# Interface mutations in an antibody Fv designed against an HxlR family regulator

The starting design is an antibody Fv modelled against a largely helical surface of an HxlR family transcriptional regulator from Bacillota. All structures and binding outcomes described here are computational predictions, not measurements.

Target sequence: MSKLKEEYSYSLDIYMDLIGGKWKLRILYHLSNGTKRFGELKKLLGSITEKTLTQQLRELEQDKLIIRTVYNEVPPRVEYSMAEYCTDLLPIFKEICIWSIKYAKDNNIQINS

Starting design: VH: EVQLVQSGAEVKKPGESLKISCKGSGYNVSLDYAAWVRQMPGKGLEWMGMIFLKRSVTRYSPSFQGQVTISADKSITTAYLQWSSLKASDTAMYYCARLNIPFSSESYYWGQGTLVTVSS VL: DIVMTQTPLSSPVTLGQPASISCRSSQSLLLGFGDMDLSWLQQRPGQPPRLLIYKASNRASGVPDRFSGSGAGTDFTLKISRVEAEDVGVYYCMQGLMYPYTFGGGTKVEIK

Modelled complex:
């Protein structure tokens, strides 16, 4: 079930319920690069368990941030994609990235690729 | 299909003002950013700045901060580059470039360029 | 500012032979969770720039597969597997990670 409430006192709590935690932003990032299957996401995310990834994807789908598409094949092919209206978040995430790089530089934090 | 059409070539004298335009067209003209790029005769490309059209937020290169104004109309279909007082050193080709998504599958669509000549 | 250094400045190439262009950034271009915010542009004589490669290795729509990009961190390469006459022009790398966005100095590709 979605963690969204019918009402909120503060707008940022909506953001926290939608995307808060370790995995949802990472999932949305990888889906911004194109449609992915479950196994592709699990590989990109590394240490995530199948159980955790399943739950994260269900919550994201319920919150309408991603689309789960089932193709009628044998065996069925299941793909995940970012919801169209969720793409408005991408410019915001870019600015957070820029801010984080500046913060790291100013505080002598190394970002190693 | 997205098309970017820039205003025509300009011949100006030093000290004059100028505003050039870049109009986007196509069914999905919801391009989030418009950038301006200068190319001086025989030289490379220089990023001047950009505007995030939906929020009217601008970012300038330090080399151009205070030298030009980047803006857009309220319909967000046209971006502008503006000088209050042109110099001979402003003689260059000016390109607009538009992006539909800056973080994801970025697509740069480029205008045809506007040649600005500033001479006494 | 992120300084982008391209080599070579000029790359005369025999028709049908490969070309390789290098771009080095003054800092890592790592974006988000694993992409590199490095683009390659082509500018044919008398034309506006055209996007070839984005995020270091992705070909833009309509770009022939003889163009390929590679690299990570601070070192990037554009390759043309078989240069054709229409590939004559100047090639630029561009970083879109940090403001101000910056370009390399350009590499002129020409048929010898």
């Amino acid at each position: 079930m979605s963690k969204l409430k019918e009402e909120y006192s503060y707008s940022l709590d909506i953001y926290m319920d939608l995307i808060g935690g370790k995995w949802k932003l990472r999932i949305l990032y990888h889906l911004s690069n194109g449609t992915k299957r479950f196994g592709e996401l699990k590989k990109l995310l590394g240490s995530i368990t199948e159980k955790t990834l399943t739950q994260q994807l269900r919550e994201l789908e319920q919150d309408k941030l991603i689309i789960r598409t089932v193709y009628n094949e044998v065996p069925p092919r299941v793909e995940y994609s970012m919801a169209e209206y969720c793409t408005d978040l991408l410019p915001i995430f870019k600015e957070i990235c820029i801010w984080s790089i500046k913060y790291a530089k100013d505080n002598n934090i190394q970002i190693n690729s | 299909e997205v098309q970017l059409v820039q205003s025509g070539a300009e011949v100006k004298k030093p000290g004059e003002s100028l505003k050039i335009s870049c109009k986007g067209s196509g069914y999905n003209v919801s391009l989030d950013y418009a950038a301006w790029v200068r190319q001086m005769p025989g030289k490379g490309l220089e990023w001047m700045g950009m505007i995030f059209l939906k929020r009217s937020v601008t970012r300038y290169s330090p080399s151009f901060q205070g030298q030009v104004t980047i803006s857009a109309d309220k319909s967000i279909t046209t971006a502008y580059l503006q000088w209050s007082s042109l110099k001979a050193s402003d003689t260059a080709m000016y390109y607009c470039a538009r992006l539909n998504i800056p973080f994801s599958s970025e697509s740069y669509y480029w205008g045809q360029g506007t040649l600005v000549t500033v001479s006494s | 500012d992120i300084v982008m250094t391209q080599t070579p400045l000029s790359s005369p190439v025999t028709l049908g032979q490969p070309a390789s262009i290098s771009c080095r950034s003054s800092q890592s271009l790592l974006l988000g969770f694993g992409d590199m915010d490095l683009s390659w542009l082509q500018q044919r004589p008398g034309q506006p720039p055209r996007l070839l490669i984005y995020k270091a290795s992705n070909r833009a729509s309509g770009v022939p597969d003889r163009f390929s990009g590679s690299g990570a961190g601070t070192d990037f390469t554009l390759k043309i597997s078989r240069v054709e006459a229409e590939d004559v022009g100047v090639y630029y790398c561009m970083q879109g990670l940090m403001y101000p966005y910056t370009f390399g100095g350009g590499t002129k590709v020409e048929i010898k």

Numbering is sequential along each chain and follows no antibody scheme. Binder residues carry the prefix VH or VL, and unprefixed residues belong to the target.

VH Y33, VH F52 and VH P102 gather around P91, while VH I101 and VH F103 lie against L90. VH K54 and VH R59 form salt bridges with D88 and E95, respectively. CDR-L1 surrounds Y29 and reaches the terminal S113, and CDR-L3 runs along the target helix from K94 to I101.

Each variant is built on, and compared with, the best design so far, called the reference. The starting design is the first reference.

## The light-chain loops and neighbouring heavy-chain contacts

As a result of VL L31W and VL D35T, predicted affinity decreases. The tryptophan keeps the leucine's contacts with K94 and C97 and leans on Y29, but the backbone hydrogen bond to Y29 disappears. The threonine still hydrogen-bonds to Y29, yet lacks the aspartate's packing there and its bond to N33. A thinner polar network may explain the decline, and the reference stays as it is.

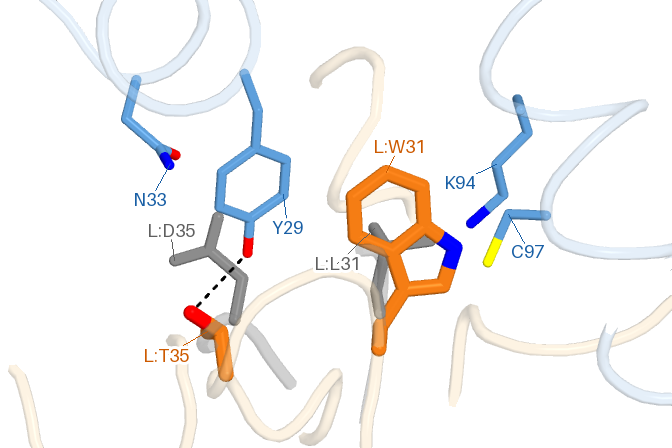
VL L31W and VL D35T beside Y29, N33, K94 and C97, with old side chains in gray, new ones in orange and target residues in blue. In every panel, a dashed line is a polar contact in that particular model; the text goes by what most predictions agree on, which may be fewer bonds.

With VL L31D and VL M98L, the binder's modelled hold on the target loosens. VL L98 meets I98 and I101 as the methionine does, whereas VL D31 gives up Y29, K94 and C97 and finds no lasting partner. VH F103 also leaves L90, and VL D35 loses its bond to N33. The aspartate is the likelier cause, since a charge is costly to bury, but this pair does not isolate it.

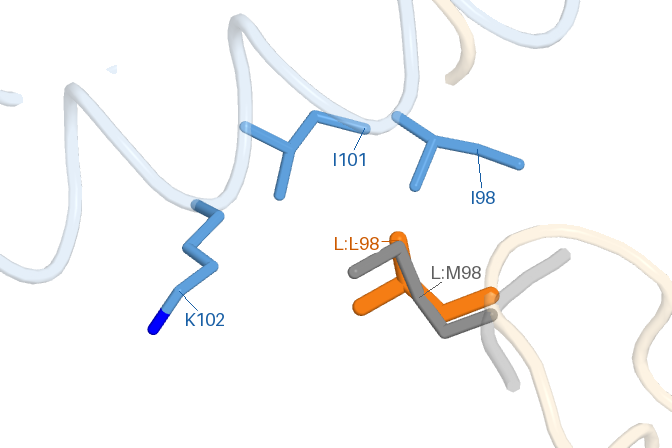
VL M98L with I98, I101 and K102.

The model indicates that VH I101W and VL M36D leave the interface about as strong as before. The tryptophan rests on L90 like the isoleucine, and VL D36 loses only the methionine's glancing contact with S113. VH P102 gains a backbone hydrogen bond to K94 while VH F103 parts from L90, changes that may offset each other. Neither mutation is carried forward.

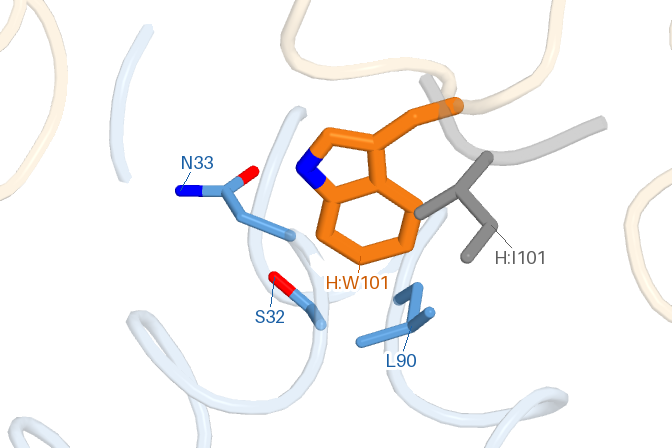
VH I101W near S32, N33 and L90, with the old binder superimposed on the new pose.

Given VL D35A and VL M36V, the variant is expected to fall far short of the reference in binding the target. It cannot be placed reliably on the target, so only the old contacts offer an explanation. Alanine cannot reproduce the side-chain hydrogen bonding of VL D35, which engages Y29 and N33. That loss plausibly matters more than replacing VL M36, which only grazes S113.

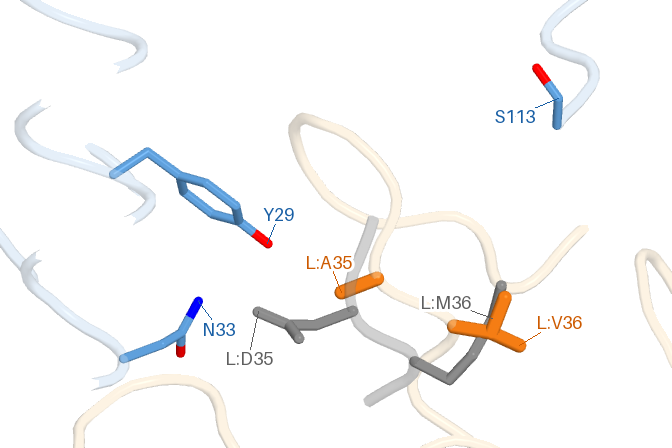
VL D35A and VL M36V with Y29, N33 and S113.

If VL L30I and VL F33V are introduced, the binder is predicted to bind much worse. No dependable binding geometry emerges. In the reference, VL L30 touches S113 and the ring of VL F33 spans L25, R26 and Y29. Valine is probably too short to cover that patch, although the β-branched isoleucine could also disturb the loop.

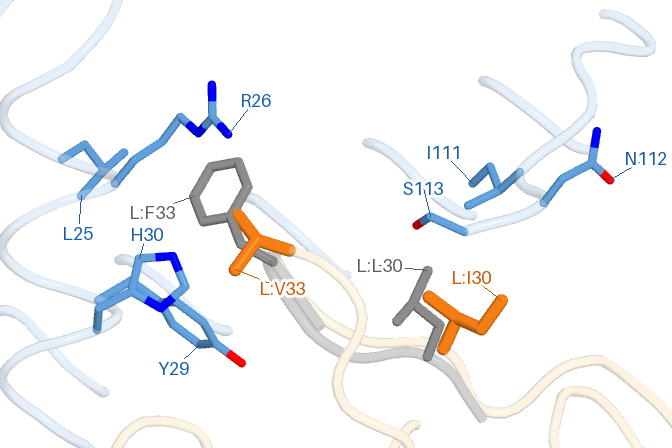
VL F33V and VL L30I with L25, R26, Y29, H30 and target residues I111 to S113.

As a result of VH Y33G and VL L97Y, computed affinity falls sharply. The arrangement of the complex becomes uncertain. Glycine removes the ring that VH Y33 sets against P91 and adds backbone flexibility, while tyrosine brings extra bulk to the spot where VL L97 meets I101. Either change could upset the fit.

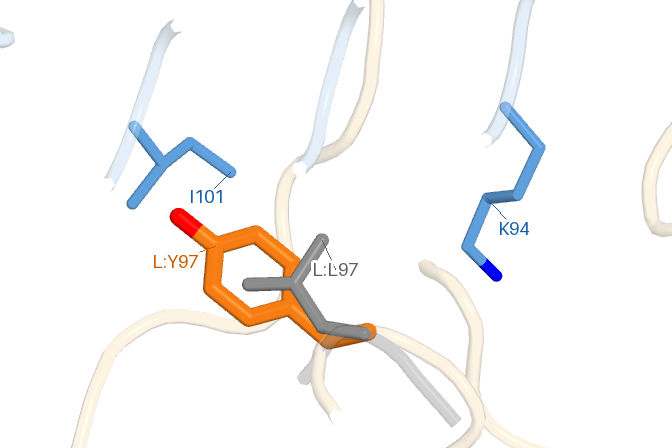
VL L97Y beside K94 and I101.

With VL L31D and VL L97Y, the predicted grip on the target loosens greatly. Again there is no trustworthy pose to inspect. Both replaced leucines supply nonpolar contact to the same helix, VL L31 at K94 and C97 and VL L97 at I101. Each mutation has now appeared in two unfavorable pairs, which casts suspicion on both without separating their effects. The starting design remains the reference.

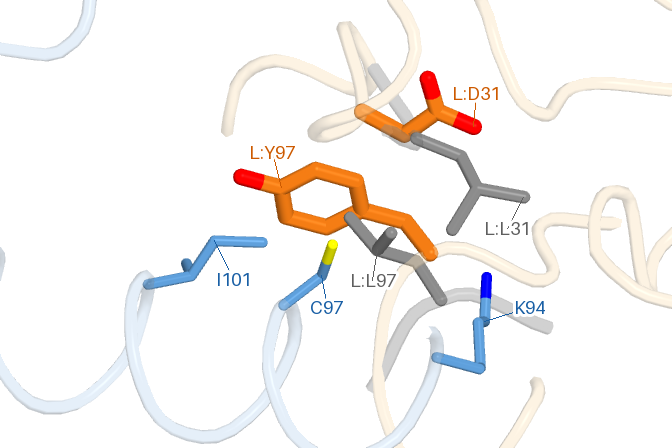
VL L97Y and VL L31D with K94, C97 and I101.

## CDR-H2 at D88 and E95, with light-chain contacts at Y29 and K94

According to the model, VH D32H and VH F52Y strengthen the interface. VH Y52 preserves the ring contact with P91 and adds a hydrogen bond to D88. Around it, VH K54 settles against D88 and VH R55 gains a salt bridge to the same residue, although VL D35 loses its packing on Y29. VH position 32 has no persistent target contact before or after, so the gain probably comes from surrounding the D88 carboxylate with donors and positive charge. Removing the binder's aspartate could also help indirectly. This variant becomes the reference.

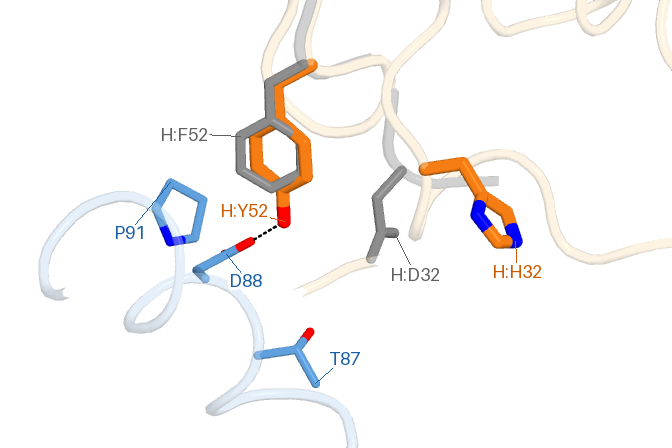
VH F52Y and VH D32H near T87, D88 and P91, with the old binder superimposed on the new pose.

Given VH R59G and VL Y101G, the variant is expected to bind far less well than the reference. The salt bridge from VH R59 to E95 and the hydrogen bond from VL Y101 to K94 both vanish, and neither glycine holds a contact in their place. VH K54 also stops packing against D88. Removing two large side chains likely costs both these interactions and some support for the loops.

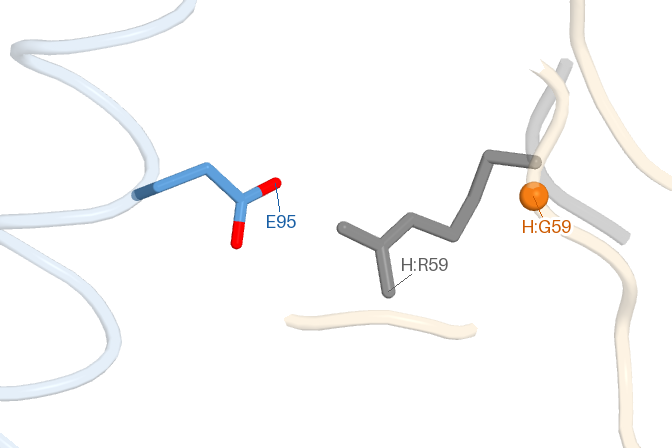
VH R59G with E95.

If VH R59H and VL L31N are made, the binder is predicted to bind better. VH H59 keeps E95 engaged through a hydrogen bond, suggesting that a salt bridge is not required there. VL N31 gives up the leucine's contact with K94 but hydrogen-bonds to Y29, which aspartate at this position is not seen to do. Elsewhere, VL F33 gains F93 and C97 and VH I101 reaches S32, while VL D35 loses its bond to N33. The small neutral amide may let the nearby phenylalanine seat more fully, though the two mutations cannot be credited separately. Both enter the reference.

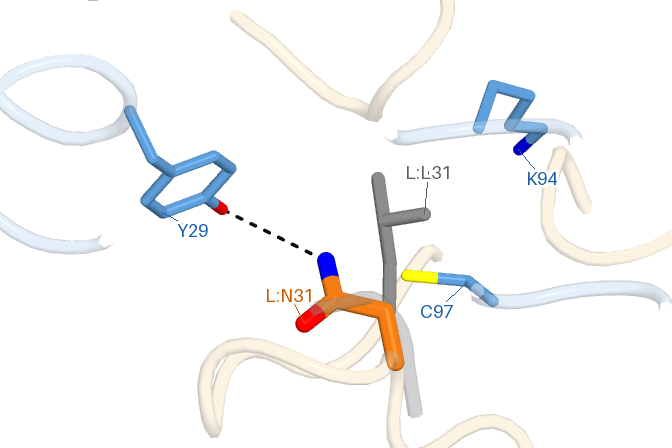
VL L31N with Y29, K94 and C97.

As a result of VH Y52K and VH R55Y, predicted affinity drops steeply. In the reference, VH Y52 covers P91 and hydrogen-bonds to the D88 side chain and the backbone of T87 and D88, while VH R55 pairs with the D88 charge. Their replacements merely brush E95 and I92, respectively. New contacts from VH Y33 to P91 and VL Y99 to E95 do not compensate. The loop still has a tyrosine and a basic residue at these two sites, so their placement appears to matter more than composition.

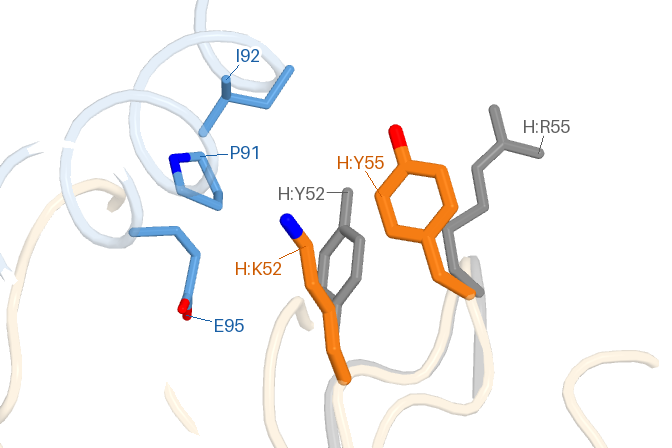
VH Y52K and VH R55Y near P91, I92 and E95, with the old binder superimposed on the new pose.

## CDR-H3 and the light chain around Y29

With VH P102Q and VL K55H, the computed hold on the target weakens. The proline lies against L90 and K94 and makes a backbone hydrogen bond to K94, whereas the glutamine meets Y29 and bonds to the L90 backbone. VL H55 loses the lysine's hydrogen bond to N33. VH F103 comes away from Y29 and K94, even as CDR-H1 picks up contacts with S32, E84 and T87. The rigid proline may be what positions CDR-H3, but the lost lysine bond could contribute too.

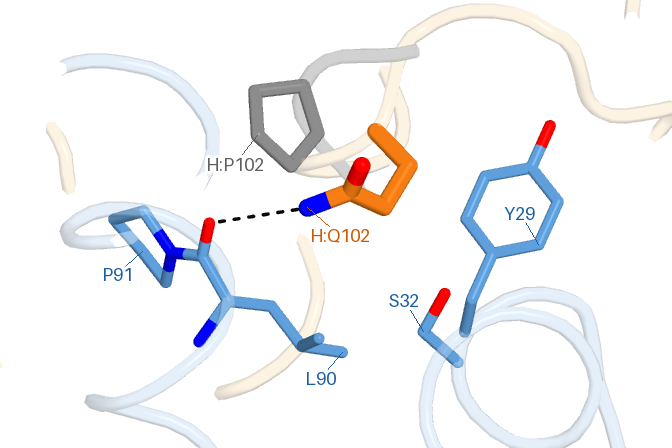
VH P102Q near Y29, S32, L90 and P91, with the old binder superimposed on the new pose.

The model finds that VH F103W and VL N31I weaken the interface. The tryptophan retains Y29 and K94, while the isoleucine trades the hydrogen bond to Y29 for nonpolar contact with K94 and C97. VL D35 regains its bond to N33, but packing is lost between VL F33 and F93, VH I101 and S32, and VH P102 and K94. This partly reverses the rearrangement that accompanies VL N31 and is consistent with a preference for asparagine, although the larger indole may also displace its neighbours. The reference is unchanged.

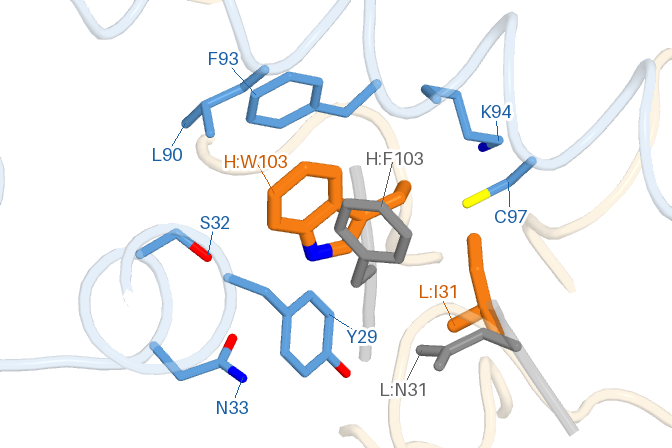
VH F103W and VL N31I with Y29, S32, N33, L90, F93, K94 and C97.

## The rim near E84 and the target's C terminus

Given VH S30K and VL G96D, the variant is expected to roughly equal the reference in binding. The lysine turns a marginal contact with E84 into close packing and a salt bridge, and VL D96 preserves the glycine's backbone hydrogen bond to K94. The contacts do not explain why the added bridge brings no gain, though exposed ion pairs often barely repay the cost of shedding water. Neither mutation is kept.

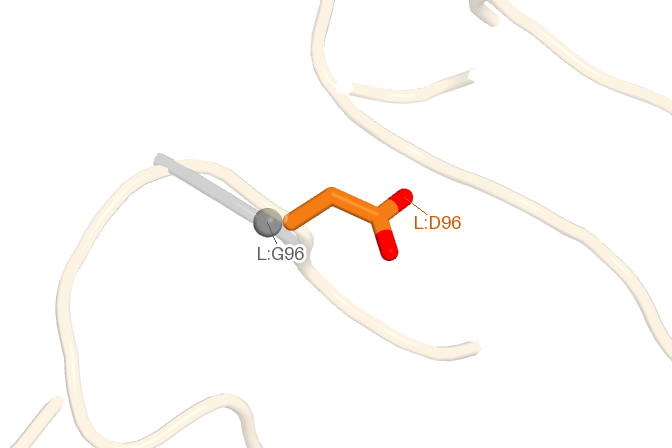
VL G96D, with no target residue near enough to be drawn.

If VH S104N and VL L30D are introduced, the binder is predicted to bind more tightly. VL D30 replaces the leucine's nonpolar contact with hydrogen bonds to both the side chain and backbone of S113, a plausible match for a polar chain end. VH N104, like the serine, only skims N33. VL Q27 gains a hydrogen bond to K105, and VH Y52 and VH R55 close against D88, while VL F33 leaves L25 and VL M98 leaves I98 and I101. The contacts point to the aspartate, though it is not tested alone. Both mutations are retained.

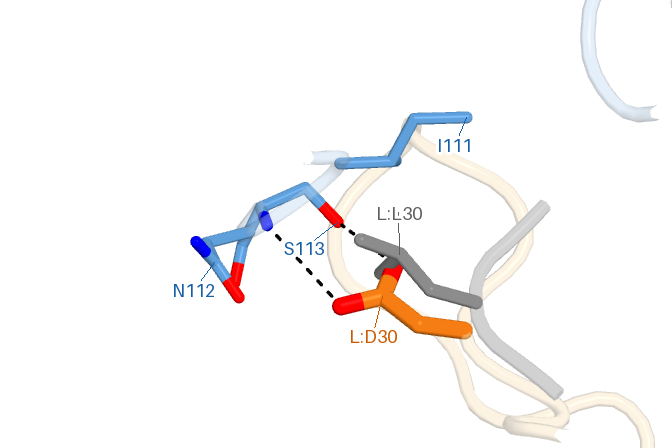
VL L30D beside I111, N112 and S113.

## The whole interface

This last variant is the best overall, with a confidently modelled interface and far better predicted binding than the start. It carries VH D32H, VH F52Y, VH R59H, VH S104N, VL L30D and VL L31N.

Final design: VH: EVQLVQSGAEVKKPGESLKISCKGSGYNVSLHYAAWVRQMPGKGLEWMGMIYLKRSVTHYSPSFQGQVTISADKSITTAYLQWSSLKASDTAMYYCARLNIPFNSESYYWGQGTLVTVSS VL: DIVMTQTPLSSPVTLGQPASISCRSSQSLDNGFGDMDLSWLQQRPGQPPRLLIYKASNRASGVPDRFSGSGAGTDFTLKISRVEAEDVGVYYCMQGLMYPYTFGGGTKVEIK

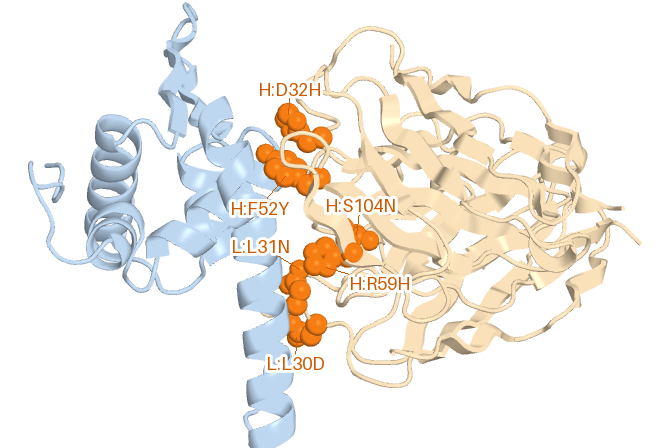
The final complex, with the target in pale blue, the binder in pale orange and side chains that differ from the start as orange spheres.

Because every variant pairs two mutations, preferences at single positions are inferences. On the acidic side of the site, the predictions favor a tyrosine at VH 52 that both covers P91 and bonds to D88, supported by basic residues at VH 54 and VH 55. E95 is served by a hydrogen-bonding side chain at VH 59, where histidine suffices.

In the centre, they favor nonpolar side chains: VH I101, VH P102 and VH F103 across L90, K94 and Y29, and an aromatic VL F33 against R26, Y29, F93 and C97. Compact polar residues complete the fit, with VL N31 and VL D35 bonding to Y29 and VL D30 to S113, while the longer VL K55 reaches N33.

The predictions disfavor variants that cut contacting side chains down to glycine, alanine or valine, disrupt the cluster around D88, or replace VH P102 and VL K55 together. Those with tyrosine at VL 97, or with tryptophan, isoleucine or aspartate at VL 31, also fare poorly. Extra bulk in CDR-H3 and an added salt bridge at E84 show no predicted benefit in the pairs examined.